# Designing a minibinder for a phage gp6-like head-tail connector protein

The target is the phage gp6-like head-tail connector protein from Aeromonadaceae.

Target sequence: MLLITVAEAKAQCRIEPDEVDEDALLTGLIEAAISHIQSDINKPLVAVGEEGQVLTPALKLAALLLIGHWYTNREAVVTGTIATTLPLAYESLIHPYREIVVG

Starting binder sequence: SAEDKIIVEMAQALKEVVEWVERKAKEGESPEKGLQAFQDLMGLADFILVAAPAEKFPKTRKFLFKLKKRIGKSIDELEEIIANN

Predicted structure:
Amino acid sequence: MLLITVAEAKAQCRIEPDEVDEDALLTGLIEAAISHIQSDINKPLVAVGEEGQVLTPALKLAALLLIGHWYTNREAVVTGTIATTLPLAYESLIHPYREIVVG
Amino acid sequence: SAEDKIIVEMAQALKEVVEWVERKAKEGESPEKGLQAFQDLMGLADFILVAAPAEKFPKTRKFLFKLKKRIGKSIDELEEIIANN
């Protein structure tokens, strides 16, 4: 089950729905975004009714933001543009879901 | 209607992030980081608008257009700061 569809990733990246040349790239970015968020919050992202963190509206926006960021910056990194840290807006979206780790 | 609720809640979450970034900018966050953040938020607003047909989400779309204007103003201000540096 896909938590973010390729069609949604295309909408985020402003790719035409009928354009399929980048479907494999987009699938990889979706997987990377889900994996990154799971690691960041130290919980699996799950469908409604399963054990773990449901992909809430804020987390969906966070995943879409990562997908768009990496899609855009993939080209910049290839041309030698300095890679930056994760977007500031991502921090705001993910912060409420992070566990507080003590010791 | 669960999908409808998600769309409305994404728009509200987006507004909260805009407010957070505005505060960071006032606290002296790097203008370049602020600009990138607002550009990212504009893209998320556009994403939500694609998901929110006008006949079903007139209030949400109006909210998002107002929010896009707010974001655009911040982008213009930051671009001027960066250009004058």
């Amino acid at each position: 089950m896909l938590l973010i569809t390729v069609a949604e990733a295309k909408a985020q990246c402003r790719i035409e729905p009928d354009e399929v040349d980048e479907d494999a790239l987009l699938t990889g970015l979706i997987e990377a975004a889900i994996s990154h968020i799971q690691s960041d919050i130290n919980k699996p992202l799950v469908a409604v009714g399963e054990e773990g963190q449901v992909l809430t509206p804020a987390l969906k926006l966070a995943a879409l933001l990562l997908i768009g960021h990496w899609y855009t910056n993939r080209e910049a990194v290839v041309t030698g543009t300095i890679a930056t840290t994760l977007p500031l807006a991502y921090e705001s979206l993910i912060h409420p879901y992070r566990e507080i780790v003590v010791g | 209607s669960a999908e409808d609720k998600i769309i409305v809640e994404m728009a509200q979450a987006l507004k909260e992030v805009v407010e957070w970034v505005e505060r960071k900018a006032k606290e002296g966050e790097s203008p370049e980081k602020g600009l990138q953040a607002f550009q990212d938020l504009m893209g998320l607003a556009d994403f939500i608008l694609v998901a929110a047909p006008a006949e079903k989400f007139p209030k949400t779309r109006k909210f998002l257009f107002k929010l896009k204007k707010r974001i655009g103003k911040s982008i213009d201000e930051l671009e001027e700061i960066i250009a004058n540096n």

Every structure and outcome here comes from comparing computed predictions, not from measurement.

## D40N

Does D40N, in the binder's second helix, make a better binder than the starting design, our reference?

Prediction: No, it makes a far poorer one. D40 rests against target L65, whereas with asparagine the binder has no reliably modelled position on the target. The mutation removes a negative charge while keeping nearly the same shape, but a contact with leucine does not explain why that should matter so much.

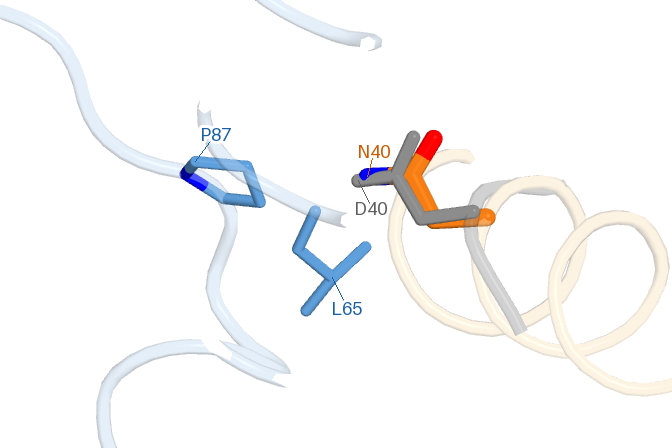
D40N beside target L65 and P87, with the old side chain gray, the new one orange and target residues blue. In every panel, a dashed line is a polar contact in that particular model; only those that persist from model to model count as bonds in the text.

## M10L

Does M10L, in the first helix, compromise binding relative to the reference?

Prediction: Yes, severely. M10 lies against target P57, K60 and L61. Leucine keeps P57 and L61 but loses K60, and binder I48 also loses contact with target L61. Both side chains are hydrophobic, so shape is the likely issue: branched leucine may fit less well than long, flexible methionine.

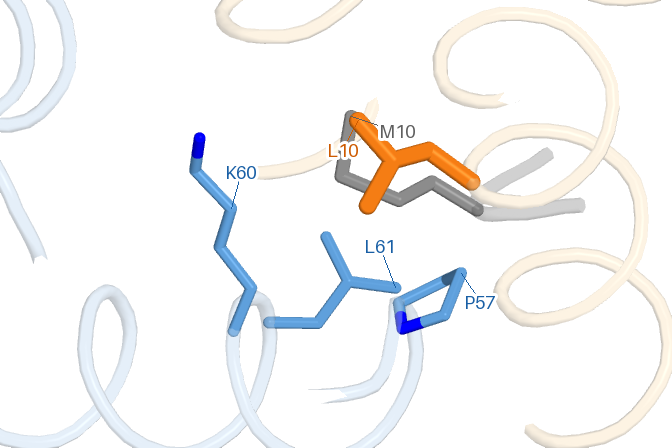
M10L with target P57, K60 and L61.

## I6E

How would you characterise the effect of I6E, in the first helix?

Prediction: Improved binding, and this design becomes the reference. I6 only grazes target P57, while glutamate lies along target K60 and forms a salt bridge with it. That attraction appears to outweigh the cost of approaching the negative charge of target E8.

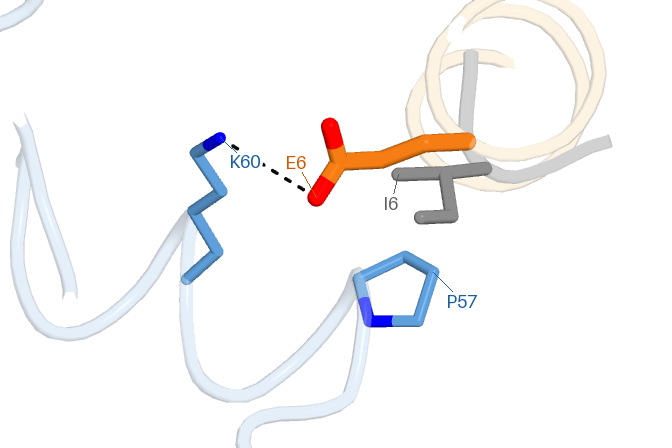
I6E with target P57 and K60.

## L44F

Is a design with L44F, in the second helix, a better binder than the reference?

Prediction: No, it is much poorer. L44 nestles against target L61 and L65, a hydrophobic patch on a helix. With phenylalanine, no dependable bound arrangement emerges. The ring is hydrophobic too, but probably too bulky and rigid for this space.

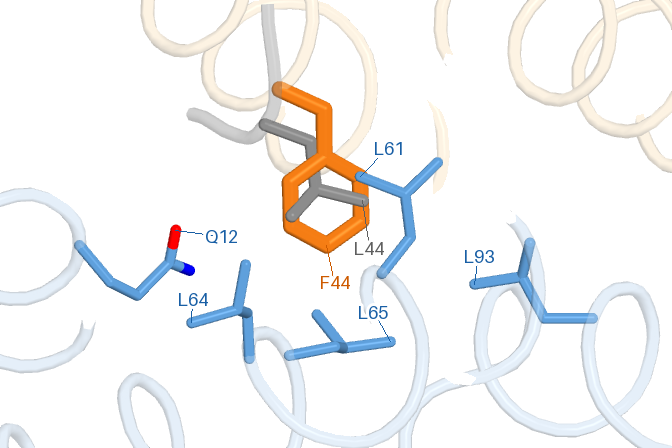
L44F with target Q12, L61, L64, L65 and L93.

## D40W

Does D40W compromise binding?

Prediction: Yes, greatly. Tryptophan retains the aspartate's contact with target L65 and also reaches G68, H69 and P87. Touching more of the target need not mean fitting it better, and the large ring may crowd this site.

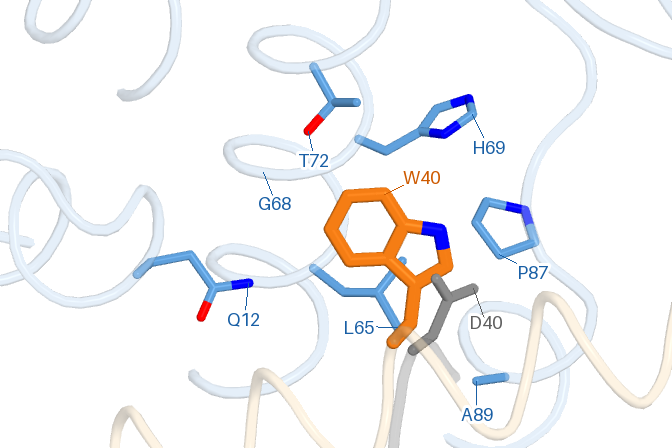
D40W among target residues including L65, G68, H69 and P87.

## F47M

What does F47M, in the second helix, do to binding?

Prediction: It strongly impairs it. F47 spans target E8, A11, Q12 and L64, and methionine keeps all of these but E8. A broad, flat ring plausibly covers this surface in a way that a slender chain cannot.

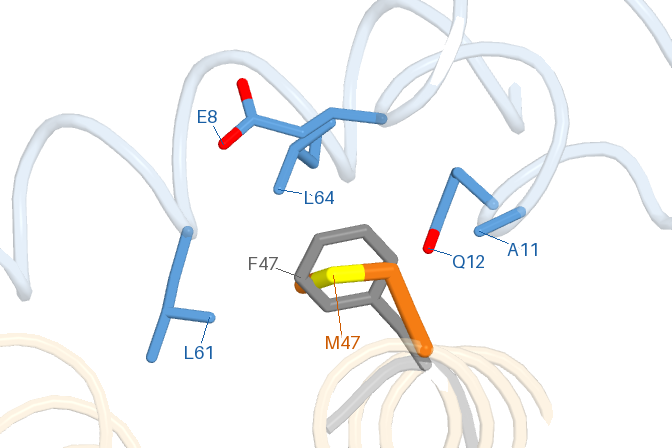
F47M with target E8, A11, Q12, L61 and L64.

## D40L

Would D40L give a better binder than the reference?

Prediction: No, they are on par, and D40 stays. Leucine keeps target L65 and adds H69 and P87. Elsewhere, binder A37 gains target A89, and binder L44 gains target L64. A charge at position 40 thus seems dispensable, perhaps because moderate hydrophobic packing can compensate.

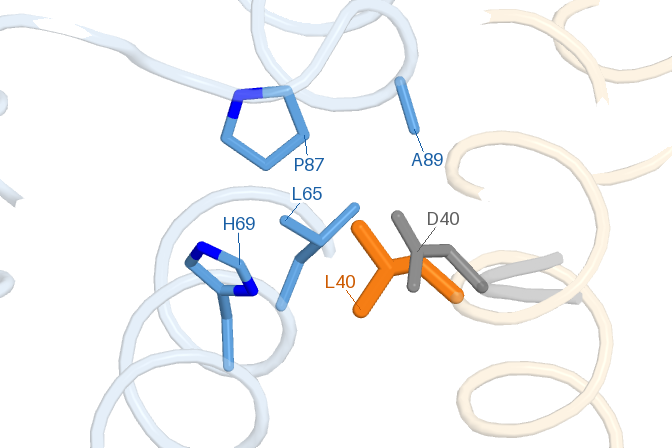
D40L with target L65, H69, P87 and A89.

## E9G and L44Y

Do E9G and L44Y together compromise binding?

Prediction: Yes, by a wide margin. In the reference, binder E9 touches target P57 and binder L44 meets target L61 and L65. The mutated binder cannot be placed with any certainty. Tyrosine may crowd the patch as phenylalanine seems to, and glycine may loosen the first helix, but their effects cannot be separated here.

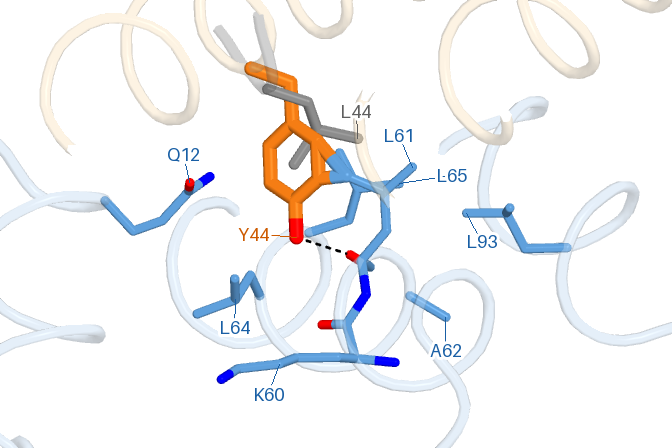
L44Y among target residues including L61, L64 and L65.

## M10Q

How would you describe binding after M10Q?

Prediction: Impaired. In the current reference M10 contacts target P57 and L61, and glutamine does the same. The partners alone therefore do not explain the decline, though a polar amide presumably suits these nonpolar neighbours less well than methionine does.

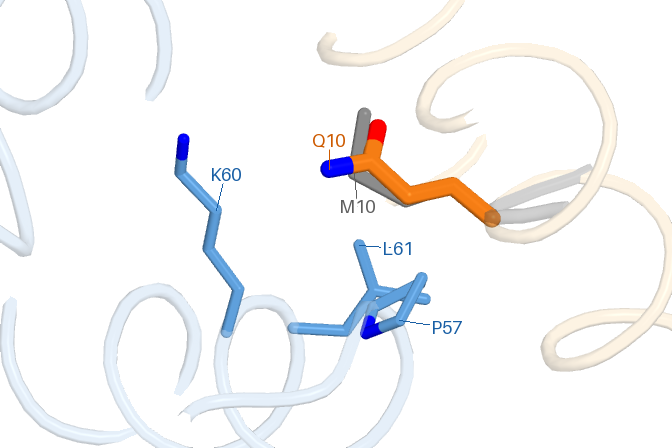
M10Q with target P57, K60 and L61.

## E6A and M10Q

Does combining E6A with M10Q make a better binder than the reference?

Prediction: No, a far poorer one. Q10 still meets target P57 and L61, but A6 gives up the salt bridge to target K60 and merely brushes P57. Binder F47 also loses target Q12. The drop is larger than with M10Q alone, which supports a contribution from the glutamate.

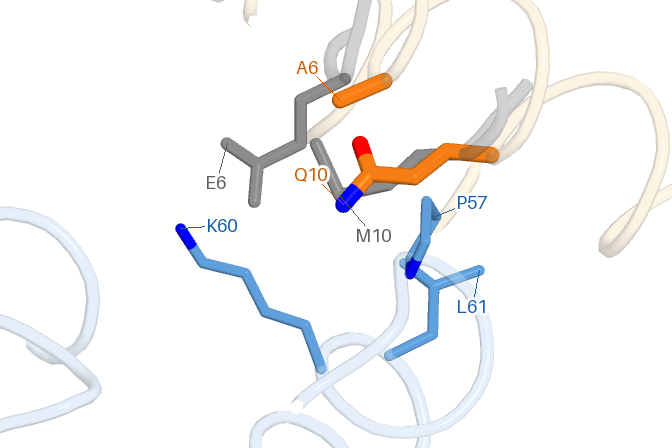
M10Q and E6A with target P57, K60 and L61.

## E6D

Does E6D weaken binding relative to the reference?

Prediction: Yes, it does. Aspartate sits against target P57 and no longer pairs with K60. It carries the same charge as glutamate but is one carbon shorter, suggesting that reach matters as well as charge.

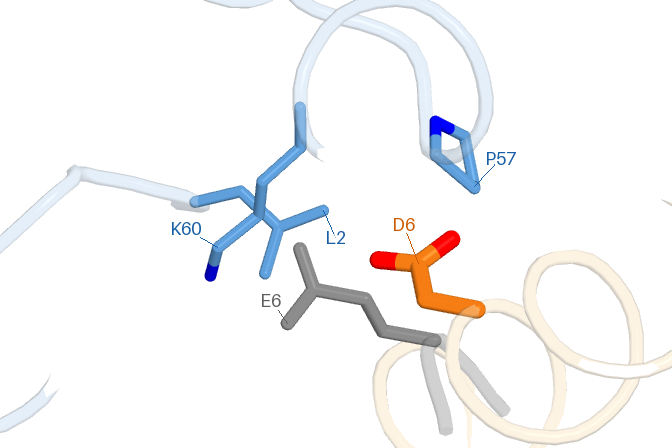
E6D with target L2, P57 and K60.

## V17M and F47Y

What is the outcome of pairing V17M, in the first helix, with F47Y?

Prediction: Essentially unchanged binding, and neither mutation is kept. M17 contacts target A89, S92 and L93 just as valine does, while Y47 preserves the ring's contacts with target E8, A11, Q12 and L64. This fits a preference for an aromatic residue at position 47, although the two mutations could be offsetting each other.

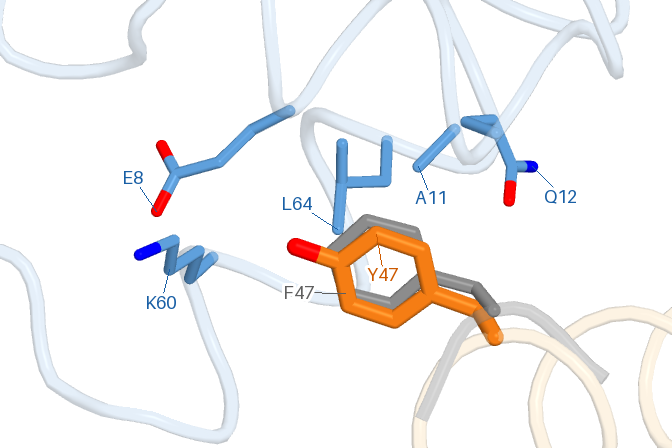
F47Y with target E8, A11, Q12, K60 and L64.

## G34L and A51M

Is the design with G34L and A51M, both in the second helix, a better binder than the reference?

Prediction: Yes, and both mutations carry forward. Neither original residue has a consistent contact with the target. Now L34 skims target L88, and M51 lightly touches target E8 and A11. Such faint contacts explain little. Extra coverage at the edges may help, as may replacing glycine within a helix, but neither mutation can be credited alone.

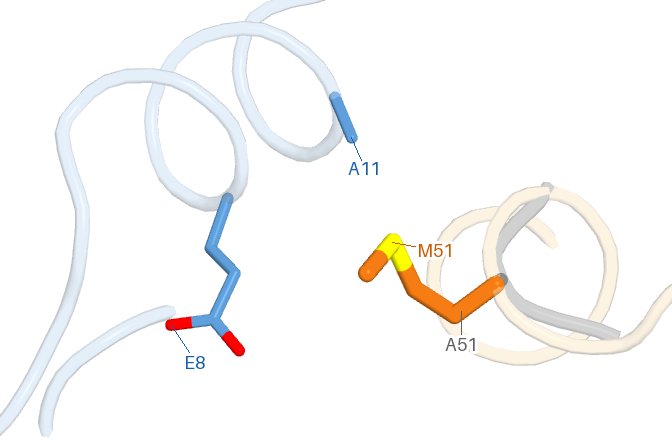
A51M with target E8 and A11.

## L41F

Does L41F, in the second helix, compromise binding?

Prediction: No, it improves binding and joins the reference. Like leucine, phenylalanine rests on target A89. The new contacts appear nearby, where binder V21 meets target L88 and binder A37 meets target A89. The small alanine may leave room for a ring that helps both binder helices settle against this region.

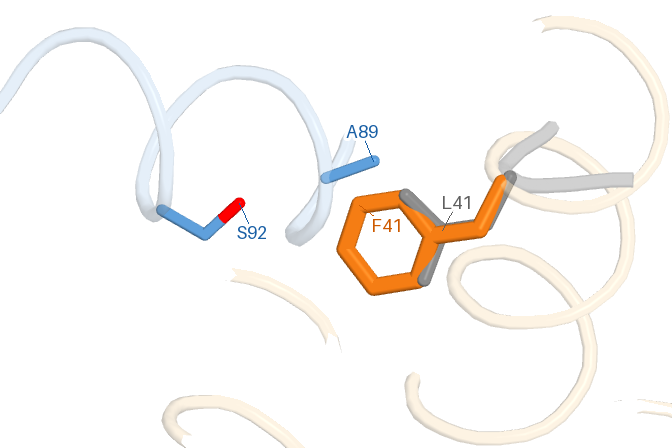
L41F with target A89 and S92.

## I48V

How would you characterise binding with I48V, in the second helix?

Prediction: About the same, so I48 stays. Isoleucine presses against target L61, which the shorter valine scarcely reaches. Close packing from this position seems to contribute little.

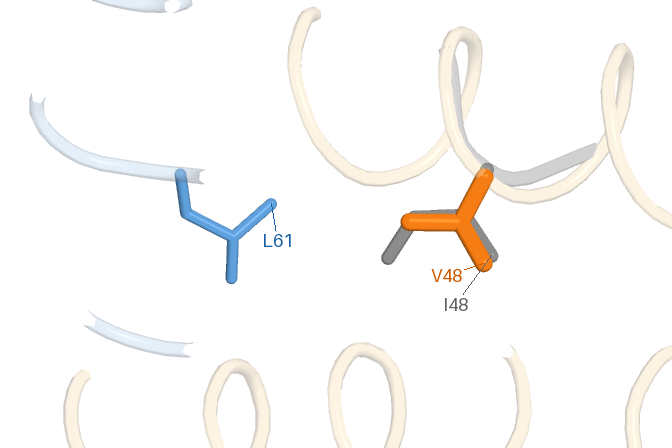
I48V with target L61.

## E6G and A37K

Do E6G and A37K together give a better binder than the reference?

Prediction: No, a poorer one. G6 loses the salt bridge to target K60 and has no lasting contact, while K37 keeps target L88 but loses A89. Binder K33 and Q36 now touch target L88 as binder W20 and V21 leave it. W20 also loses its hydrogen bond to target H95, and binder A13 gains target P57. The missing salt bridge is a plausible cause, but the lysine's part is not isolated.

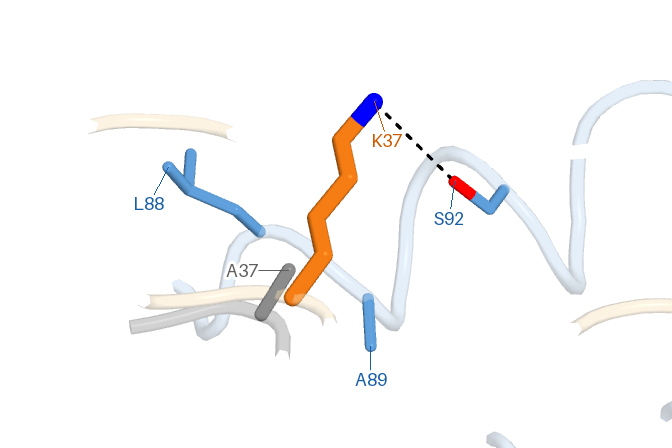
A37K with target L88, A89 and S92.

## What does this target want from a binder?

The best design carries I6E, G34L, L41F and A51M. It is predicted to bind far better than the starting design, with a confidently modelled interface.

Final sequence: SAEDKEIVEMAQALKEVVEWVERKAKEGESPEKLLQAFQDFMGLADFILVMAPAEKFPKTRKFLFKLKKRIGKSIDELEEIIANN

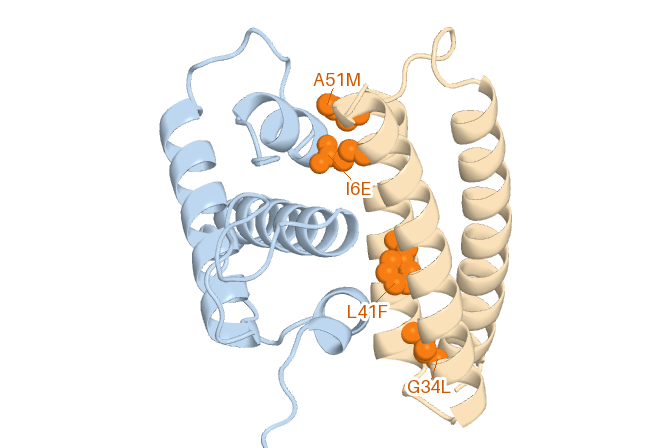
The whole final complex, with the target pale blue, the binder pale orange and the side chains that differ from the start as orange spheres.

The predictions favor a closely fitted hydrophobic centre around target L61. That means methionine at binder position 10, in preference to leucine or glutamine, and leucine at 44, where aromatic rings are best avoided. Position 47 does appear to want a ring, spread across target E8, A11, Q12 and L64, while 48 accepts isoleucine or valine.

Around target L88 and A89, they favor phenylalanine at binder position 41, with binder W20, V21 and A37 packing nearby. Leucine at 34 and methionine at 51 are favored as a pair at the edges of the interface.

Among polar residues, the predictions favor glutamate at binder position 6, long enough to reach target K60, over shorter or uncharged replacements. Binder D46 forms another salt bridge, with target R14, though no mutation tests its value. Position 40 suits either leucine or aspartate, which hydrogen bonds to target H69 in the final model, whereas asparagine and tryptophan there are expected to weaken binding sharply.